# Fitting a helical minibinder to the mixed surface of YjcQ

This site on the bacterial protein YjcQ combines two kinds of chemistry. Nonpolar side chains from a helix and neighbouring strands lie among numerous glutamates, with lysines nearby. A binder has to cover the greasy part without stripping water from charged groups and leaving them with no partner.

The target sequence is: MRRPLNYEILKYFTNVDKASANDVYLALEDEFKDHKAFTKENIIESLMTAKENGLVDEDSYTLIDGELVVYYKASEDQKNTINSYIK

The starting minibinder, 63 residues long, is: NAIEELERIVERNKKRYGRIFRRRLERASPKDKEKVIREFRNFLRALKEVQEAQLEEIKKSLQ

Predicted complex (target, then binder):
Amino acid sequence: MRRPLNYEILKYFTNVDKASANDVYLALEDEFKDHKAFTKENIIESLMTAKENGLVDEDSYTLIDGELVVYYKASEDQKNTINSYIK
Amino acid sequence: NAIEELERIVERNKKRYGRIFRRRLERASPKDKEKVIREFRNFLRALKEVQEAQLEEIKKSLQ
């Protein structure tokens, strides 16, 4: 594994239109399932930090199966920024 | 009852994110604490909007 979990979370957003924390969890599960920090709660926090840093924006809020789901997205400019930091 | 179930769902999610925001507030530098509180207010506003949308769907299902 060449990159930390937080970097892989950000990199994922360069490959999708939008995603929730659960989408990220499922996409990275095979690589990170035995990593102690790999939890939905930590992914939510990572996404909050990414938004605070201007790397993603909140797209929408919805309820799915009794759970609040927040979707994030990276604009093309934000994807370029992420790719400039993470190779 | 659909309204009571919606209230439970909203309260459960408020508690979950409240715990996350409390942890972020504890970790935040003194100068960043106000930003964390502002983000929590924004979250509460967004959750209220989701609740209102769900109430409207319940109203439609009764018509």

However believable they look, all the structures and binding effects here are computed predictions, and none is measured. Each round makes one substitution in the reference, meaning the best design so far. Substitutions always refer to the binder.

## The target helix and the adjoining strands

In round 1, consider p.Arg24Val. Relative to the starting design, predicted affinity is lowered, so the reference stands. Arg24, on binder helix 1, forms a salt bridge with target Glu52, lies against target Met48, and hydrogen-bonds to target Thr49 and the backbone of target Glu45. The valine variant gives no reliable bound model, but a short hydrocarbon side chain cannot supply those polar interactions, which probably accounts for the loss.

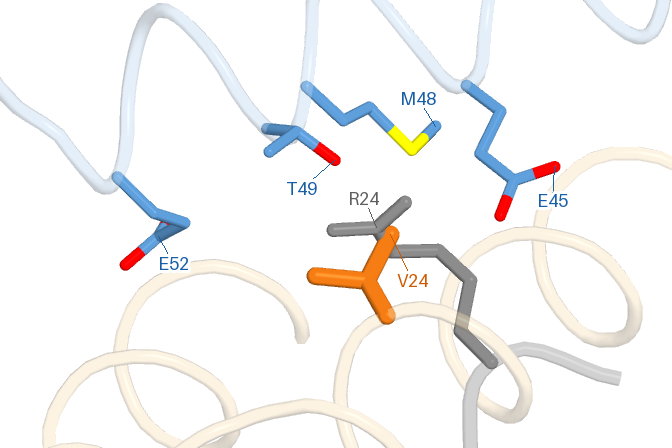
The p.Arg24Val site, with the old side chain in gray, the new one in orange, and target Glu45, Met48, Thr49 and Glu52 in blue. Only one of the repeated predictions is pictured each time, with dashes for its possible hydrogen bonds; a bond that most other predictions lack is treated as absent in the text.

In round 2, the binder bearing p.Phe43Trp is predicted to underperform the reference by a wide margin and is discarded. Phe43, on binder helix 2, rests against target Leu68. Tryptophan keeps the aromatic character but adds bulk and a polar NH. The larger ring may not fit, although the variant's placement is too uncertain to show this.

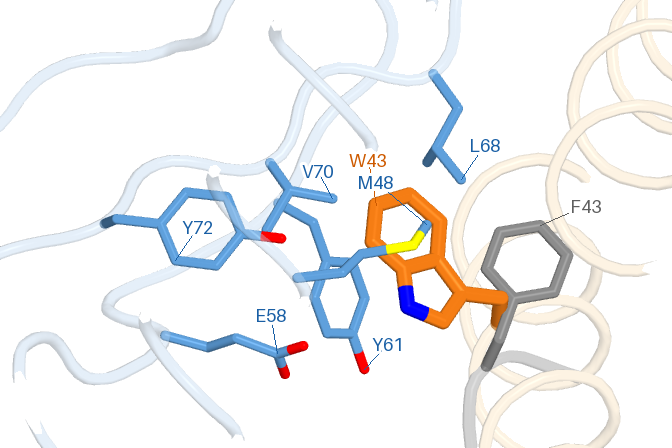
Substitution p.Phe43Trp among target Met48, Glu58, Tyr61, Leu68, Val70 and Tyr72.

## Helix 1 beside the target loop

Predicted binding with p.Asn13Glu, in round 3, improves greatly, and this variant becomes the reference. Binder Asn13 hydrogen-bonds to the backbone of target Gly66 and Leu68 and touches target Glu67 and Leu68. Glutamate keeps only the packing against Leu68, while binder Phe43 gains contact with target Tyr61. The binder may settle better against the strands, but the contacts do not really explain so large a gain.

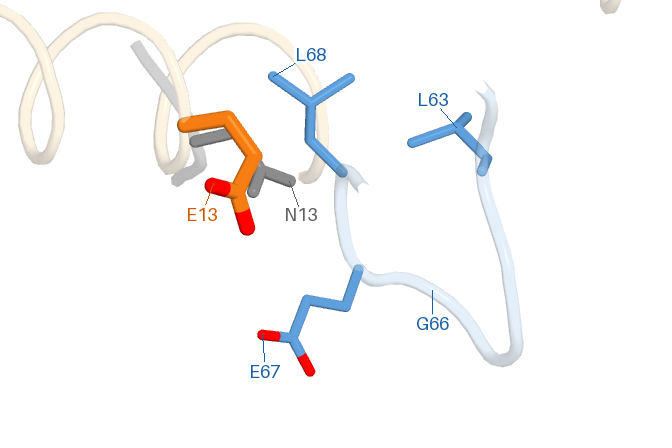
Substitution p.Asn13Glu beside target Leu63, Gly66, Glu67 and Leu68.

Judged against this new reference, p.Glu13His in round 4 confers sharply diminished predicted binding, so Glu13 stays. Where glutamate simply leans on target Leu68, histidine touches target Glu67 and Leu68 and hydrogen-bonds to Glu67 and the Leu68 backbone. As with asparagine, a richer set of contacts accompanies a poorer outcome. A hydrogen bond at an interface usually replaces one to water, so its presence alone promises little.

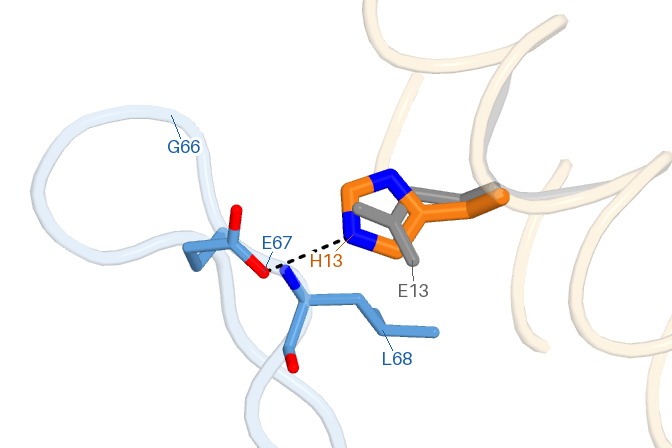
Substitution p.Glu13His with target Gly66, Glu67 and Leu68.

In round 5, p.Arg12Glu may render the binder less potent than the reference, going by the prediction, and it is not kept. Binder Arg12 hydrogen-bonds to the backbone of target Gly66, whereas glutamate makes no lasting contact with the target. Arginine can donate to a backbone carbonyl and a carboxylate cannot, which is a likely reason for the difference.

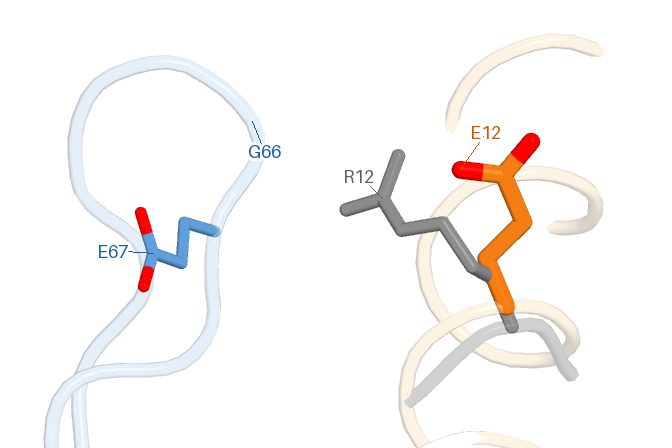
Substitution p.Arg12Glu near target Gly66 and Glu67.

## Along the face of helix 2

The p.Glu39Pro variant of round 6 is one to drop, with far weaker predicted binding. Binder Glu39 forms a salt bridge with target Lys51, although it also sits near the like charge of target Glu58. No trustworthy complex emerges with proline. It removes the charge and lacks the backbone NH that a helix relies on, so both the pairing and the helix may suffer.

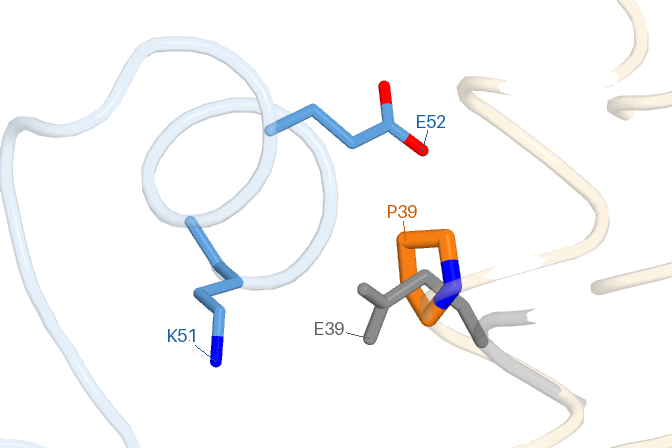
Substitution p.Glu39Pro with target Lys51 and Glu52.

For round 7, consider p.Val50Phe. Computed affinity falls far below that of the reference, which keeps its valine. Binder Val50 sits against target Tyr61, Thr62 and Leu63, and phenylalanine touches these plus target Leu68. Elsewhere, binder Gln54 leaves target Leu63, and binder Arg24 loses its hydrogen bonds to target Thr49 and the Glu45 backbone, now just resting against Glu45. The bigger ring seems to shift the binder at a cost to distant contacts.

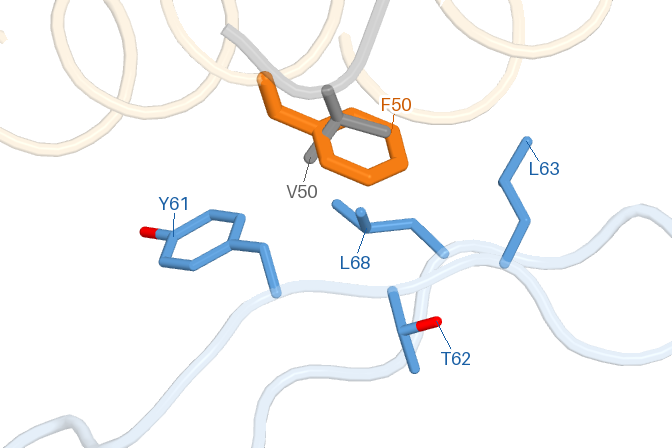
Substitution p.Val50Phe against target Tyr61, Thr62, Leu63 and Leu68.

In round 8, the binder bearing p.Phe43Leu underperforms the reference in predicted binding and is set aside. Binder Phe43 spans target Tyr61 and Leu68, but leucine reaches only Leu68. Binder Arg16 also loses its salt bridge to target Glu67, and binder Tyr17 loses target Ile44. New contacts from binder Glu13 and Arg24 do not compensate. Being hydrophobic is apparently not enough here, and the reach of the ring probably matters.

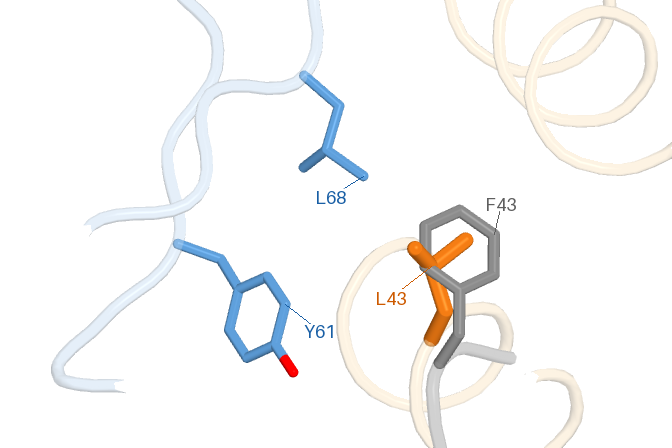
Substitution p.Phe43Leu with target Tyr61 and Leu68.

Modelled binding with p.Glu39Met worsens in round 9, leaving the reference unchanged. Methionine gives up the salt bridge to target Lys51 and lies against target Met48 and Glu52, while binder Arg24 gains a salt bridge to target Glu45. The Lys51 pairing appears to be worth more than these additions and the relief from target Glu58 combined.

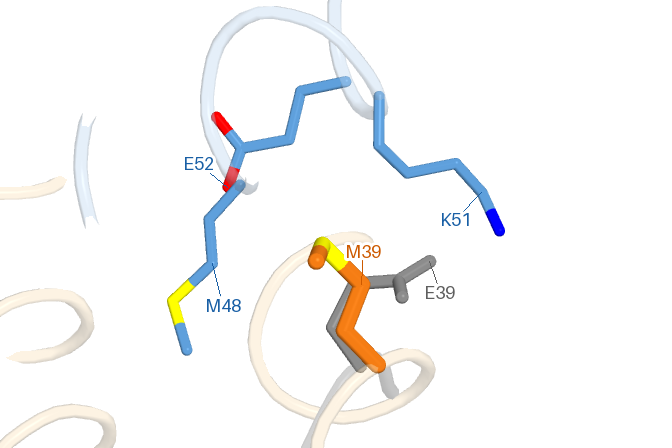
Substitution p.Glu39Met beside target Met48, Lys51 and Glu52.

Judged against the reference, p.Glu39Leu in round 10 confers greatly diminished predicted binding and is rejected. Leucine cannot form glutamate's salt bridge to target Lys51, and the variant has no dependable bound arrangement. Since leucine and methionine both suit helices, backbone disruption alone is unlikely to explain the results at this position. What they share with proline is the missing negative charge.

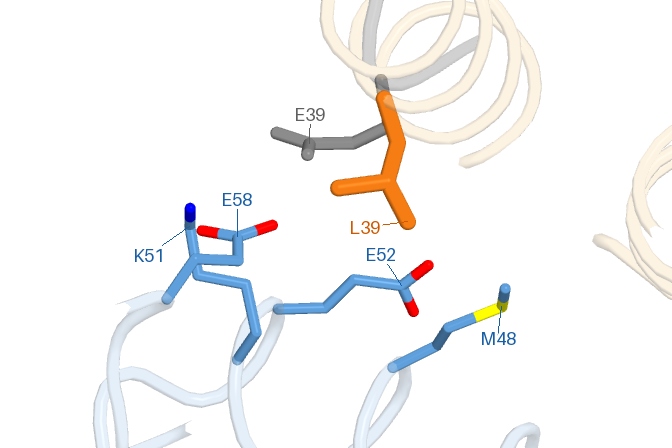
Substitution p.Glu39Leu among target Met48, Lys51, Glu52 and Glu58.

In round 11, the prediction is that p.Ala46Gln may render the binder more potent, and it joins Glu13 in the reference. Both alanine and glutamine contact target Tyr61. The new interaction is a helical turn away, where binder Asn42 hydrogen-bonds to target Glu58. The longer side chain may cover the tyrosine better or help position that neighbour.

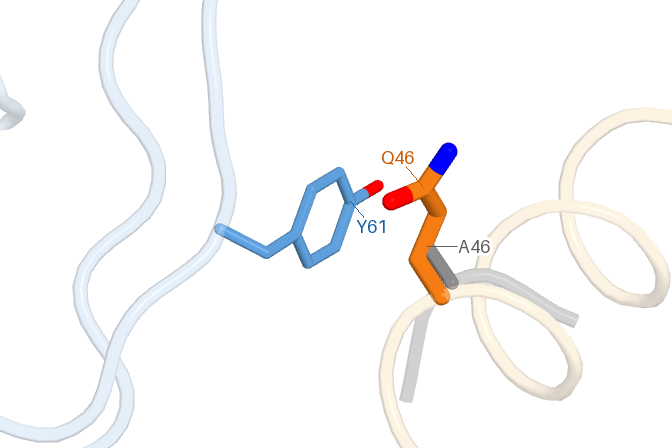
Substitution p.Ala46Gln next to target Tyr61.

## Around the polar border

The p.Arg24Asn variant of round 12 is dropped, as it is predicted to bind much worse. Asparagine only grazes target Glu45, Met48 and Thr49, all of which arginine engages, and the salt bridge to target Glu52 is gone. Binder Lys35 gains a hydrogen bond to the Glu52 backbone and binder Glu39 is no longer close to target Glu58, but neither rescues the design. Taken with valine, this suggests that the position needs length and positive charge.

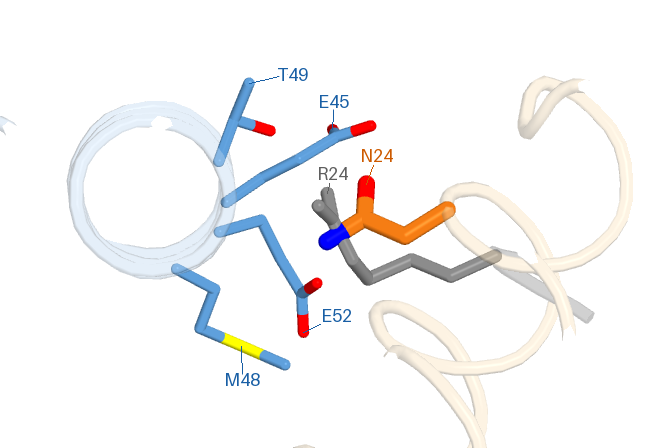
Substitution p.Arg24Asn with target Glu45, Met48, Thr49 and Glu52.

Consider p.Gln54Glu in round 13. Expected affinity is neither appreciably raised nor lowered, so the reference retains glutamine. Both residues, toward the end of binder helix 2, lie against target Leu63. They are almost the same shape, which suggests that this contact is fairly indifferent to charge.

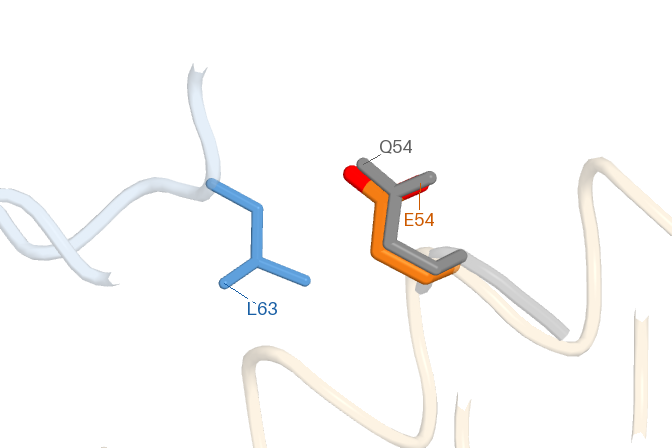
Substitution p.Gln54Glu beside target Leu63.

In round 14, the binder bearing p.Lys35Arg is predicted to perform much like the reference and is not carried forward. Lys35, on binder helix 2, has no persistent target contact, whereas arginine touches target Glu52 and forms a salt bridge with it. The cost of shedding water and fixing a flexible side chain may cancel the attraction.

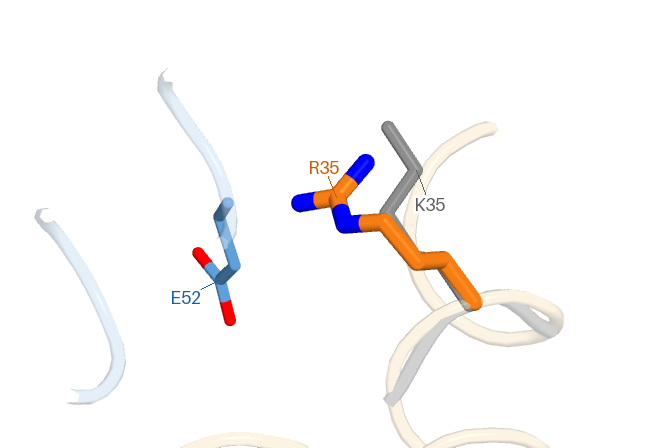
Substitution p.Lys35Arg near target Glu52.

Predicted binding with p.Arg16Tyr improves in round 15, and the reference adopts it alongside Glu13 and Gln46. On binder helix 1, arginine's salt bridge to target Glu67 gives way to tyrosine packing against target Ile44. Binder Glu13 also gains a hydrogen bond to the backbone of target Leu68, and binder Lys35 meets target Glu52. Covering more of the nonpolar patch plausibly pays better than the old charge pair.

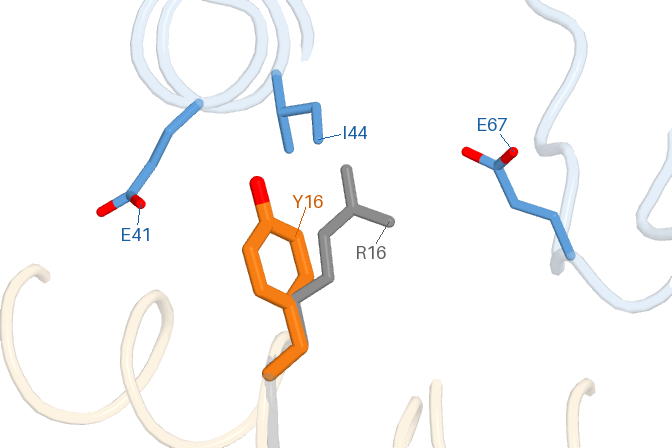
Substitution p.Arg16Tyr with target Glu41, Ile44 and Glu67.

## Over the target strands

Judged against the updated reference, p.Phe43Gln in round 16 confers much weaker computed binding, so phenylalanine stays. Glutamine touches the same target residues, Tyr61 and Leu68. Binder Asn42 loses its hydrogen bond to target Glu58, while binder Glu13 reaches target Glu67 and binder Gln54 bonds to the backbone of target Leu63. An amide is probably a poor replacement for a ring in these largely nonpolar surroundings, even with the same neighbours.

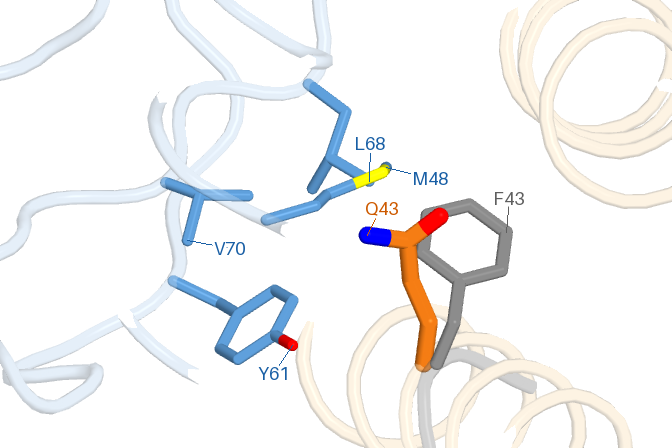
Substitution p.Phe43Gln among target Met48, Tyr61, Leu68 and Val70.

In round 17, p.Val50Arg may render the binder far less potent, as modelled, and is not adopted. Arginine keeps valine's contacts with target Tyr61 and Leu63 but loses target Thr62. The salt bridge from binder Glu39 to target Lys51 disappears, as does the hydrogen bond from binder Glu13 to target Leu68. Binder Ile20 shifts from target Glu45 to Ile44, and binder Gln54 gains a bond to the target Leu63 backbone. As with phenylalanine, a large residue here seems to unsettle the wider interface.

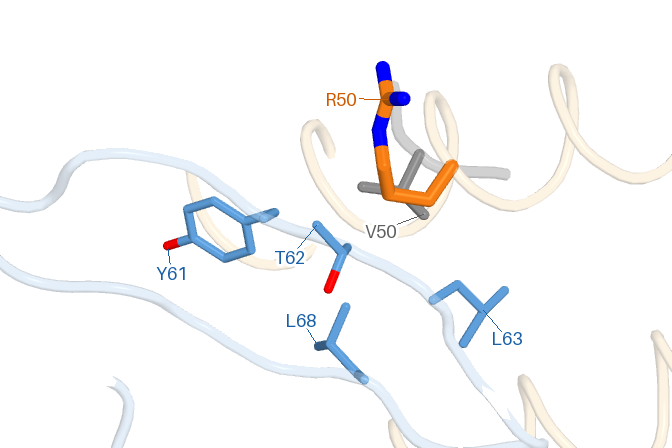
Substitution p.Val50Arg against target Tyr61, Thr62, Leu63 and Leu68.

## The interface as a whole

The best design overall is p.Asn13Glu + p.Arg16Tyr + p.Ala46Gln, which is predicted to bind far better than the starting minibinder.

Its sequence is: NAIEELERIVEREKKYYGRIFRRRLERASPKDKEKVIREFRNFLRQLKEVQEAQLEEIKKSLQ

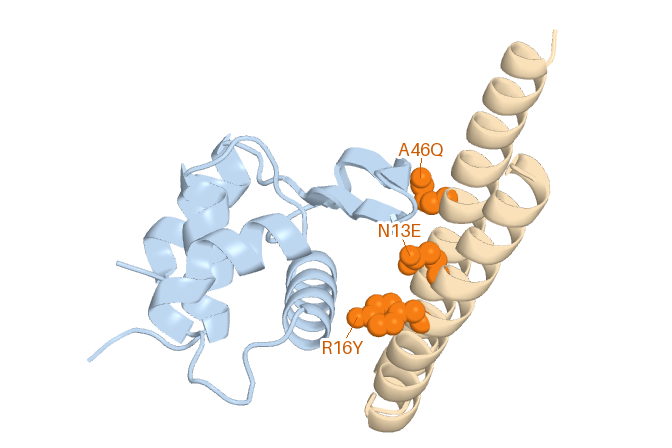
The final complex, with the target in pale blue, the binder in pale orange, and side chains that differ from the start as orange spheres.

The predictions favor a closely fitted nonpolar centre. Over the target strands, that means phenylalanine at binder position 43, spanning target Tyr61 and Leu68, and a compact valine at binder position 50. Binder Tyr17, Ile20 and Phe21 cover target Met48, and binder Leu47 meets target Leu68, although no round tests those positions.

Around that centre, they favor a long, positive arginine at binder position 24, reaching target Glu52, and a negative glutamate at binder position 39, facing target Lys51. They also prefer binder Tyr16 against target Ile44, binder Gln46 against target Tyr61, and binder Arg12 at the target loop. Glutamate is strongly preferred to asparagine or histidine at binder position 13, for reasons the contacts leave open. The conservative swaps at binder positions 35 and 54 make little difference.

For predicted affinity, the binder changes to avoid are bulk at position 50, a larger, smaller or polar replacement at 43, short side chains at 24, charge reversal at 12, and loss of the acid at 39. An extra hydrogen bond or salt bridge is not by itself a reason to keep a substitution on this target.